The target is diphthamide biosynthesis protein 3 from placental mammals, with this sequence: MAVFHDEVEIEDFQYDDSDSYFYPRPCGDNFCITKEDLENGEDVATCPSCSLIIKVIYDKDQFMCGGTVPAPSTNKELNAEEC

The starting antibody Fv, numbered sequentially along each chain, is: VH: EVQLVQSGAEVKKPGSSVKVSCKASGGNFSNSYISWVRQAPGQGLEWMGGIIILLQPPNYAQKFQGRVTITADESTSTAYMELSSLRSEDTAVYYCARHEKGGDELHISWGQGTLVTVSS VL: NFMLTQPHSVSESPGKTVTISCTRSSGSIDPNQLRWYQQRPGSAPTTVIYRGDQRPSGVPDRFSGSIDSSSNSASLTISGLKTEDEADYYCQSMDAYTEIMVFGGGTKLTVL

Predicted structure:
Amino acid sequence: MAVFHDEVEIEDFQYDDSDSYFYPRPCGDNFCITKEDLENGEDVATCPSCSLIIKVIYDKDQFMCGGTVPAPSTNKELNAEEC
Amino acid sequence: EVQLVQSGAEVKKPGSSVKVSCKASGGNFSNSYISWVRQAPGQGLEWMGGIIILLQPPNYAQKFQGRVTITADESTSTAYMELSSLRSEDTAVYYCARHEKGGDELHISWGQGTLVTVSS
Amino acid sequence: NFMLTQPHSVSESPGKTVTISCTRSSGSIDPNQLRWYQQRPGSAPTTVIYRGDQRPSGVPDRFSGSIDSSSNSASLTISGLKTEDEADYYCQSMDAYTEIMVFGGGTKLTVL
Repeated sequence: MAVFHDEVEIEDFQYDDSDSYFYPRPCGDNFCITKEDLENGEDVATCPSCSLIIKVIYDKDQFMCGGTVPAPSTNKELNAEEC
Repeated sequence: EVQLVQSGAEVKKPGSSVKVSCKASGGNFSNSYISWVRQAPGQGLEWMGGIIILLQPPNYAQKFQGRVTITADESTSTAYMELSSLRSEDTAVYYCARHEKGGDELHISWGQGTLVTVSS
Repeated sequence: NFMLTQPHSVSESPGKTVTISCTRSSGSIDPNQLRWYQQRPGSAPTTVIYRGDQRPSGVPDRFSGSIDSSSNSASLTISGLKTEDEADYYCQSMDAYTEIMVFGGGTKLTVL
């Protein structure tokens, strides 16, 4: 069983132009999961700067049935980055 | 470009509290981490705590737990650090720092510092 | 929690190379969470190394960082020393799990 650092609702992530969802960390980096990963039923976001993982809480049926991906409340311009 | 402007210097009596502000301009305030770091005269940097803007409780250094309160107001892009029960040893320059990612680079932007002097 | 230990001061002549150490007291040093800051008198710190060995844009390539897992330490190396490098230098790390940040005690670099 994976040990998650936290469980975070997808609505609390920031969405960007590369179809990726980001959740900030104190080091300045982000946990990241892609829209494609969510559509494939993945629920683990990873950080490039460490081995920690977080569980992403979202409605998998909404994604798999062609539902709309929830937009973050602050979908402002961010620097694009790859997961 | 992110800029952090802190409130002005303060002179305080022992036993009182101080609240230092840190106003951010530029960047995405909601998607960043603000830390507070102090430096006593002639001494090194000391981390006090920090907050991820939006939805995260602050994290505090054990030394300051119970005396420090870190908050943020997204509507004004301003973070705050309040230190209570002041002692002369709390005389220091207090910095805010914003941690964020820009492209592939990790960035830290620092405020100009706020001198807090605690004297009887 | 852990401590980061630095020498109190180091000195070297212009054009030479200096290395400043940063040793972690407990737990393994994490290159991904290791930073170095330069602070000149009267100024806020600026980052010269992040993620153990990465230089921010605008930092000269004579600044380099490294990690030695066997000694549980990080090093900042400044080659081709210039008088403008005279400053205080701090290492900083974070426990990735607890998100507690720790600064080293600082090192005063004198360029003679």

All structures and mutational effects described here come from computation, and none was measured in an experiment.

What does light-chain D30N do, at a CDR-L1 position with no lasting contact with the target? The mutant ranks worse, so the starting design remains the incumbent, the best so far. It cannot be placed reliably on the target. The aspartate may support its loop, but the contacts do not explain the loss.

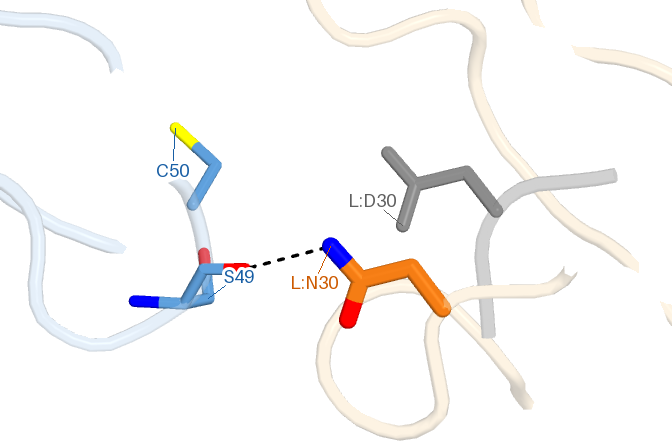
Light-chain D30N, with the old side chain in gray, the new one in orange, and target S49 and C50 in blue. Each close-up shows one of several predicted models, with close polar atoms joined by dashes; the description keeps to bonds found in a majority of the models.

What about heavy-chain E100I/K101V with light-chain R51N? In CDR-H3, E100 grazes target G28, while K101 makes a backbone hydrogen bond with G28, a salt bridge with D29 and a contact with E81. Light-chain R51 also pairs with target D29 and hydrogen-bonds to S49. This mutant is expected to be a far weaker binder, and no dependable binding geometry emerges. Removing both positive partners of D29 is a plausible cause, although the mutations are not tested separately.

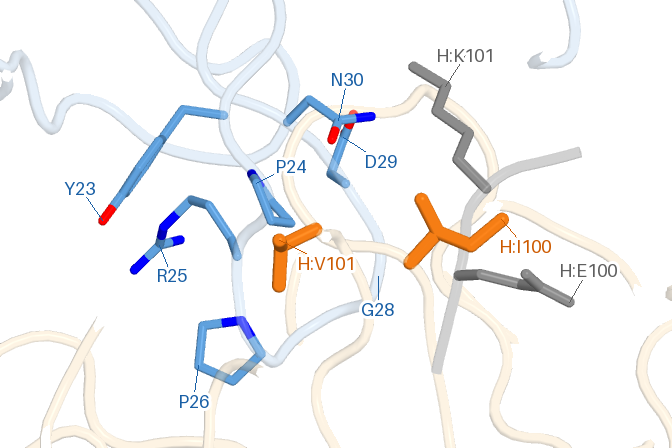
Heavy-chain E100I/K101V laid onto the earlier design's pose, beside target Y23 through N30.

How does heavy-chain N31K fare, in place of a CDR-H1 asparagine resting against target Q14 and P24? It is predicted to be neutral and is not kept. The lysine touches Q14 but leaves P24, which heavy-chain L55 now covers, so the changes may cancel.

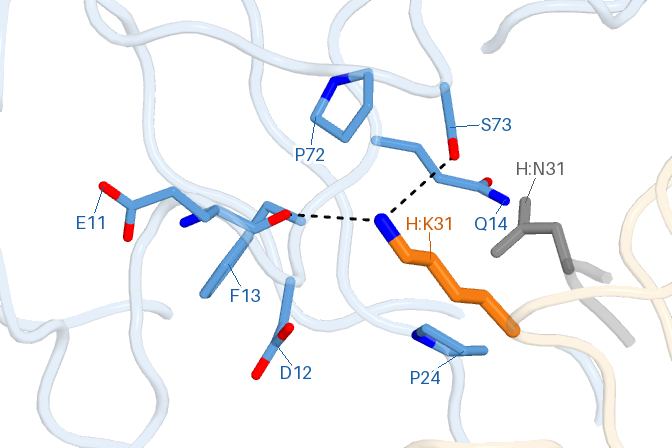
Heavy-chain N31K with target residues including Q14 and P24.

What follows from heavy-chain L55Y, at a CDR-H2 leucine that makes no consistent contact? The mutant ranks about level with the incumbent, which stays. The tyrosine hydrogen-bonds to target D6 and lies against Y23. These contacts may only repay the cost of taking polar groups out of water.

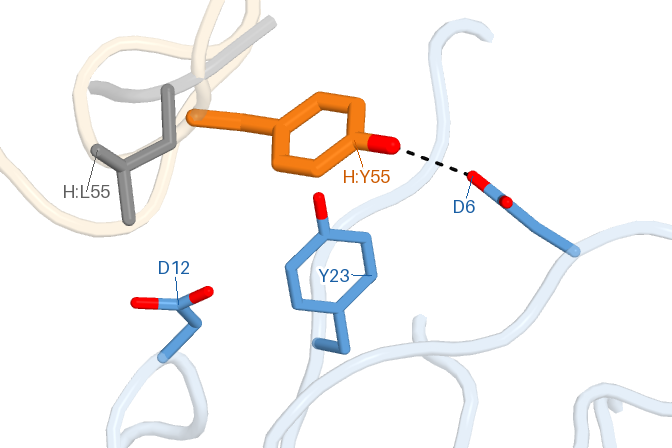
Heavy-chain L55Y with target D6, D12 and Y23.

Light-chain Q33, in CDR-L1, hydrogen-bonds to the backbone of target S49. What happens with Q33V? The mutation is predicted to be deleterious, and the mutant's placement is uncertain. A short, branched valine may be unable to reach the surface that a longer side chain can.

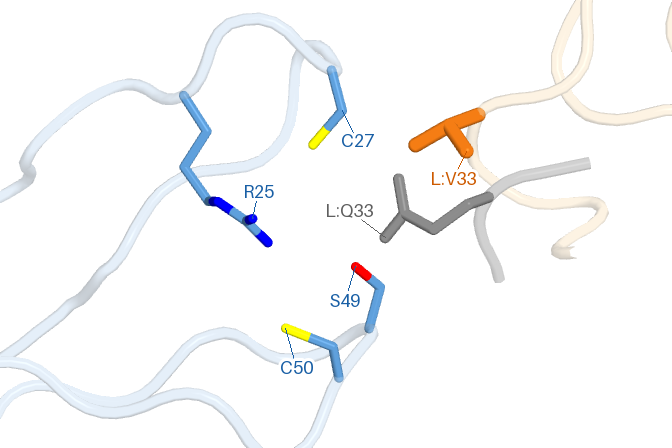
Light-chain Q33V with target R25, C27, S49 and C50.

What is the effect of heavy-chain Y33F, which takes the hydroxyl from a CDR-H1 ring lying against target P26? The mutant is expected to be a weaker binder and has no well-defined position on the target. The hydroxyl seems to matter, though a packing contact alone does not say why.

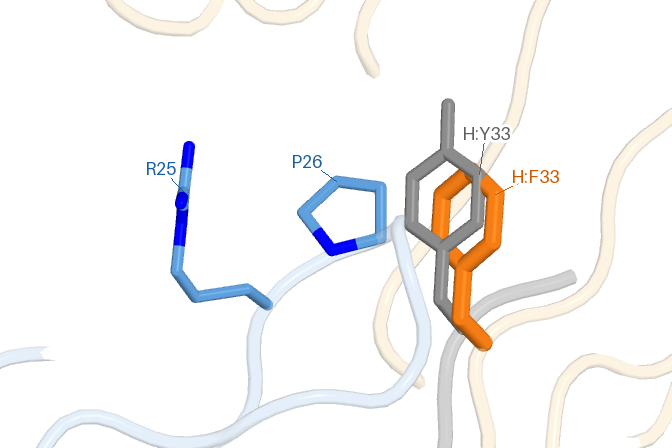
Heavy-chain Y33F with target R25 and P26.

What if heavy-chain N31K/P57K is combined with light-chain M101F? Heavy-chain N31 touches target Q14 and P24, P57 in CDR-H2 has no regular partner, and light-chain M101 in CDR-L3 sits against target P26. The mutant ranks better and becomes the incumbent, carrying all three mutations forward.

The antibody shifts on the target. Heavy-chain K31 forms a salt bridge with target E81, K57 brushes D6, and light-chain F101 stays on P26. Heavy-chain I52 and L54 gain contacts with target R25 and P24, respectively, and light-chain Q33 with C27. In exchange, the hydrogen bonds from heavy-chain K101 to G28 and light-chain R51 to S49 go, as does the contact of heavy-chain L106 with D29. A rigid aromatic ring often suits proline, but the credit cannot be assigned: only N31K has been tried alone, and it is neutral.

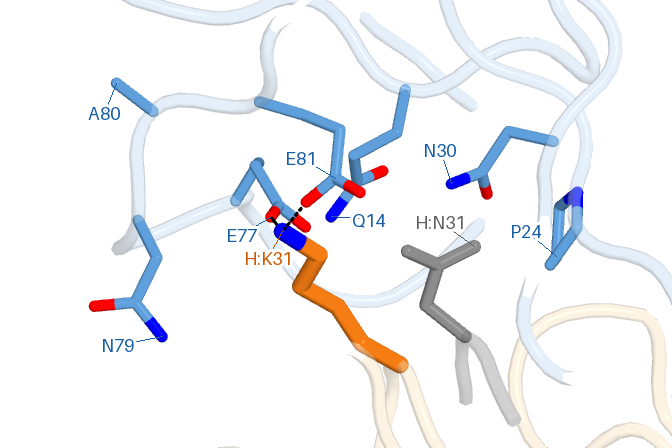
Heavy-chain N31K with target residues including Q14, P24 and E81.

How does this incumbent respond to heavy-chain Y33W/L54S with light-chain Y97L? Heavy-chain Y33 meets target P26, L54 covers Q14, P24 and T74, and light-chain Y97 only skims H5 and L52. The combination is predicted to be deleterious. The tryptophan still meets P26 and the serine hydrogen-bonds to Q14, but the leucine's packing is gone and heavy-chain K31 loses its bridge to E81. Lost nonpolar surface or the bulkier ring could be responsible.

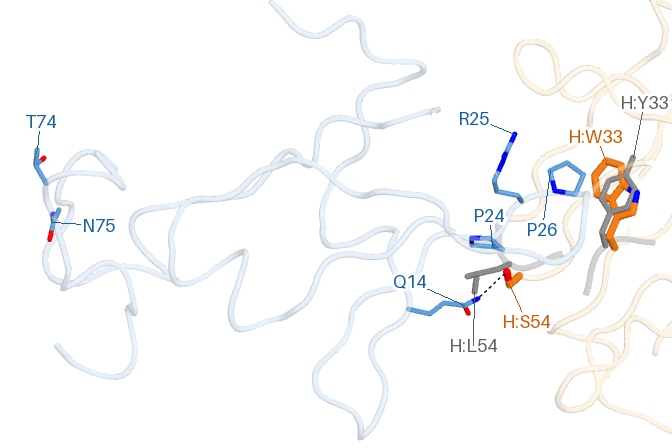
Heavy-chain Y33W/L54S with target residues including Q14, P24, P26 and T74.

Where does heavy-chain Y33F/I52Y land, given that Y33 touches target P26 and I52, in CDR-H2, spans P24, R25 and P26? It ranks far worse, with no trustworthy model of the complex. Y33F is already unfavorable in the starting design, and a large tyrosine at position 52 may add crowding against the prolines.

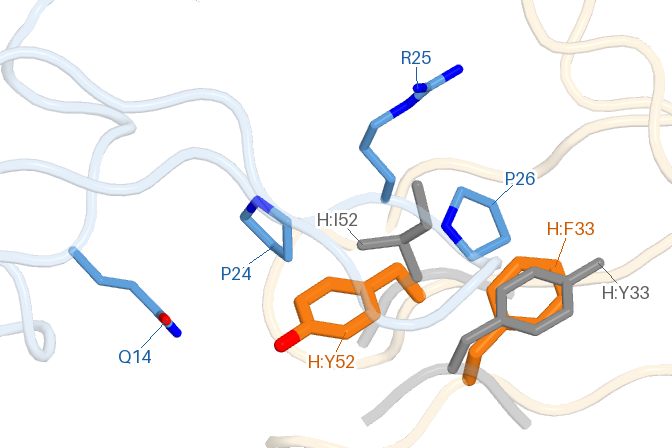
Heavy-chain Y33F/I52Y with target Q14, P24, R25 and P26.

Heavy-chain K101 forms a salt bridge with target D29, and light-chain Q33 now leans on C27. What comes of heavy-chain K101T with light-chain Q33L? The pair is predicted to be neutral and is set aside. The leucine keeps the C27 contact, the threonine fits against target P24 and G28, heavy-chain H99 reaches C27, and heavy-chain G102 makes a backbone hydrogen bond with G28. These gains may offset the loss of the D29 bridge and of the one between heavy-chain K31 and E81.

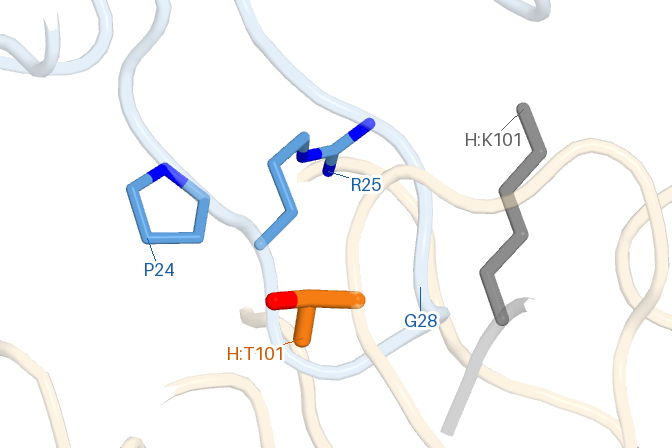
Heavy-chain K101T with target P24, R25 and G28, the old binder laid onto the new pose.

What if two residues touching target P26 change size, through heavy-chain Y33V and light-chain F101W? A weaker binder is expected. The valine stays on P26, while the tryptophan moves to target C27. Light-chain Q33 gains a hydrogen bond to the S49 backbone and light-chain A96 a contact with L52, but heavy-chain K31 parts from E81. One reading is that P26 is less well enclosed without its two aromatic neighbors.

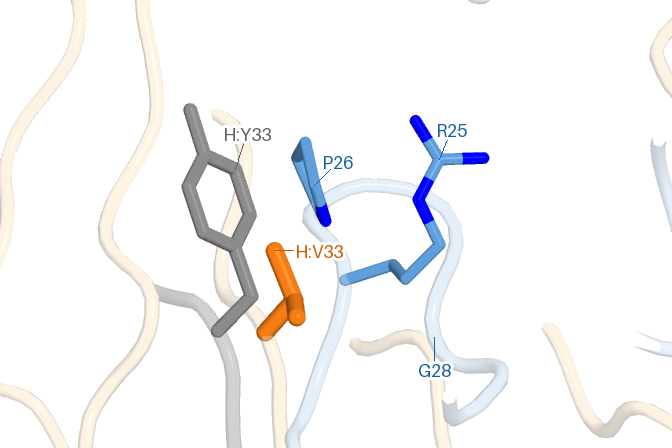
Heavy-chain Y33V with target R25, P26 and G28.

How about light-chain M94G/Y97L in CDR-L3, where M94 lies against target P26 and C27 and Y97 lightly touches H5 and L52? This is predicted to be strongly deleterious, and the mutant finds no convincing placement. Glycine probably leaves a cavity and loosens the loop, though Y97L may contribute.

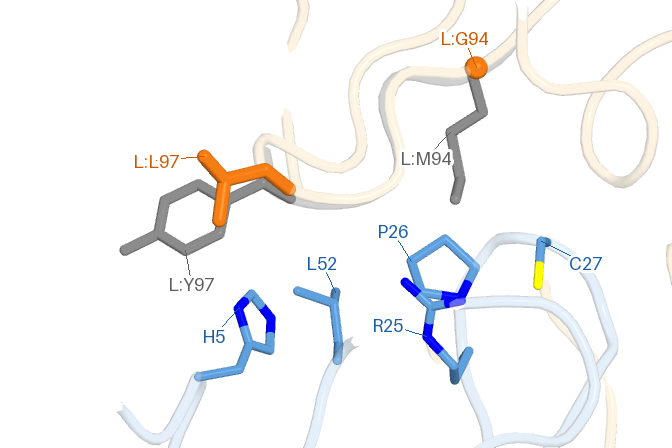
Light-chain M94G/Y97L with target H5, R25, P26, C27 and L52.

What does light-chain Q33Y do, putting a ring where glutamine touches target C27? It ranks about the same, leaving the incumbent in place. The tyrosine keeps that contact and hydrogen-bonds to target R25, perhaps balanced by the loss of the salt bridge from heavy-chain K31 to E81.

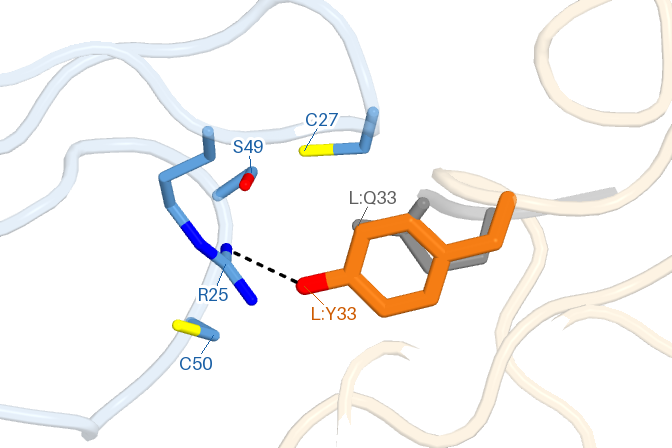
Light-chain Q33Y with target R25, C27, S49 and C50.

And what if light-chain Q33Y, at that same C27 contact, comes with heavy-chain H99I, replacing a CDR-H3 histidine that hydrogen-bonds to the backbone of target P26? The mutant is expected to be a stronger binder, and both mutations enter the incumbent.

The isoleucine only grazes target P26, C27 and G28, but the tyrosine, still against C27, now hydrogen-bonds to R25 and to both the side chain and backbone of S49. Heavy-chain K31 switches from target E81 to E82, and heavy-chain K101 trades its D29 bridge for a hydrogen bond to the E81 backbone. Since Q33Y alone is neutral, H99I makes the difference in this pairing, possibly by letting the surrounding loops settle differently.

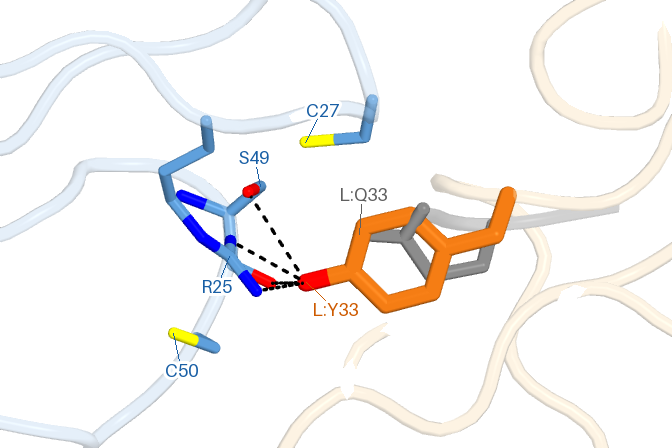
Light-chain Q33Y in the double mutant, with target R25, C27, S49 and C50.

What happens when light-chain Y33R replaces this tyrosine and its contacts with target R25, C27 and S49? The mutation is predicted to be beneficial and is carried forward. The arginine keeps the hydrogen bonding to S49, lies along target C27, S49 and C50, and forms a salt bridge with D29, while light-chain M94 regains contact with P26. Its reach and its pairing with D29 apparently outweigh the nearby positive charge of target R25.

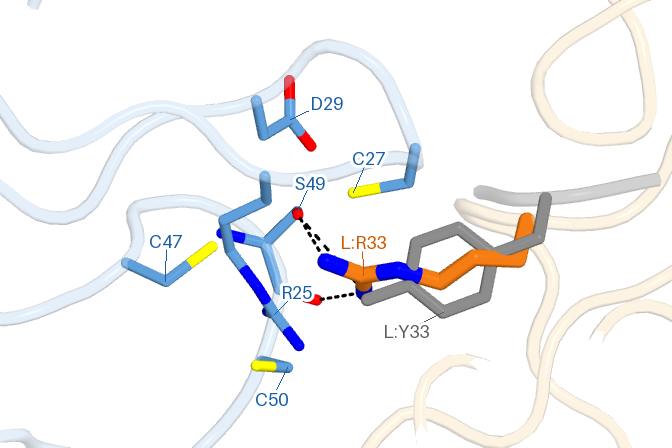
Light-chain Y33R with target R25, C27, D29, C47, S49 and C50.

How does heavy-chain L54I/K101M with light-chain M94A compare? Heavy-chain L54 touches target Q14 and P24, K101 meets G28 and the E81 backbone, and light-chain M94 covers P26 and C27. The mutant ranks worse. The isoleucine retains only Q14, the new methionine rests on P24, R25 and G28, and the alanine has no stable contact. Light-chain R33 also loses its packing against S49. Shortening M94 is a likely cause, in line with the glycine mutant, but neither mutant isolates it.

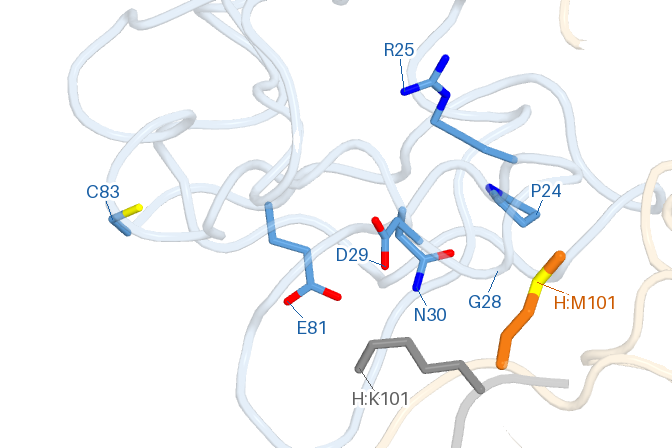
Heavy-chain K101M with target residues including P24, R25, G28 and E81.

What results from heavy-chain K101I with light-chain Y97I, when the lysine contacts target G28 and E81 and the tyrosine's backbone hydrogen-bonds to H5? Predicted binding is about unchanged, and the incumbent stays. Heavy-chain I101 settles against target P24 and G28, neighboring G102 gains a backbone hydrogen bond with G28, and light-chain I97 just brushes H5 and L52. As with threonine at heavy-chain position 101, new contacts seem to make up for those lost.

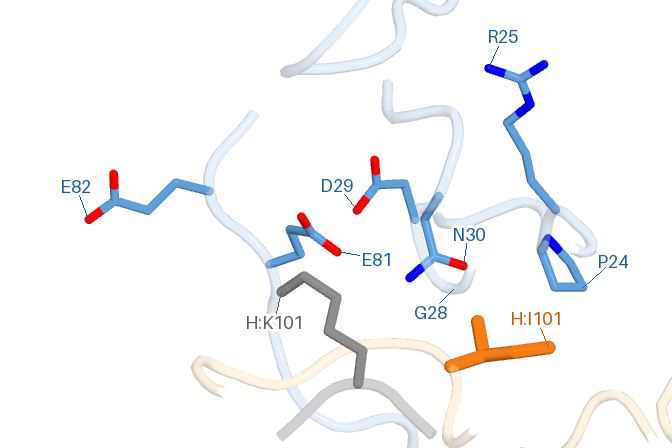
Heavy-chain K101I with target residues including P24, G28, D29 and E81.

The best design overall carries heavy-chain N31K/P57K/H99I and light-chain Q33R/M101F. It ranks far better than the start, and its interface is modelled with moderate confidence. Its sequence is: VH: EVQLVQSGAEVKKPGSSVKVSCKASGGNFSKSYISWVRQAPGQGLEWMGGIIILLQKPNYAQKFQGRVTITADESTSTAYMELSSLRSEDTAVYYCARIEKGGDELHISWGQGTLVTVSS VL: NFMLTQPHSVSESPGKTVTISCTRSSGSIDPNRLRWYQQRPGSAPTTVIYRGDQRPSGVPDRFSGSIDSSSNSASLTISGLKTEDEADYYCQSMDAYTEIFVFGGGTKLTVL

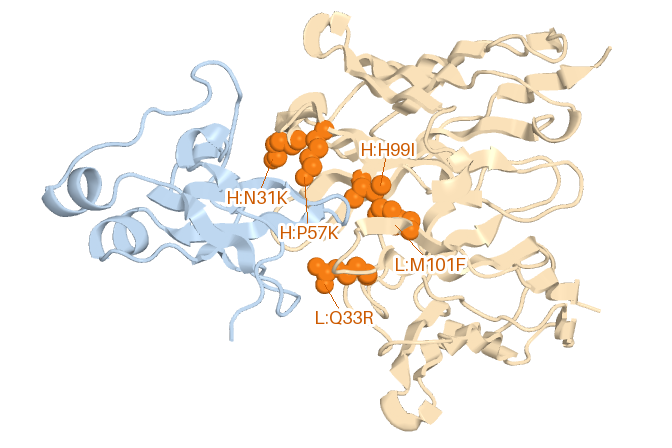
The whole final complex, with the target in pale blue, the binder in pale orange and the side chains that differ from the start as orange spheres.

The predictions favor a binder that encloses target P24 through C27 with well-fitted nonpolar side chains. Heavy-chain Y33 and I52 and light-chain M94 and F101 surround P26, while heavy-chain L54 and L55 cover P24. Beside this core, they favor a long, positive hydrogen-bond donor at light-chain position 33, where arginine reaches both target D29 and S49. Charged partners complete the modelled site: light-chain R51 and E99 pair with target D29 and R25, and heavy-chain K31 and E74 with E82 and K76. Light-chain N32 and R35 hold the target backbone at S49 and C27, though their importance is untested.

Heavy-chain positions 55 and 101 and light-chain position 97 appear to allow some variety, and an added hydrogen bond is no guarantee of a better rank. The predictions argue against replacing heavy-chain Y33, even with phenylalanine, and against light-chain D30N or valine at light-chain position 33. On the less direct evidence of combined mutations, they also disfavor enlarging heavy-chain I52, shrinking light-chain M94 and leaving target D29 without a positive partner.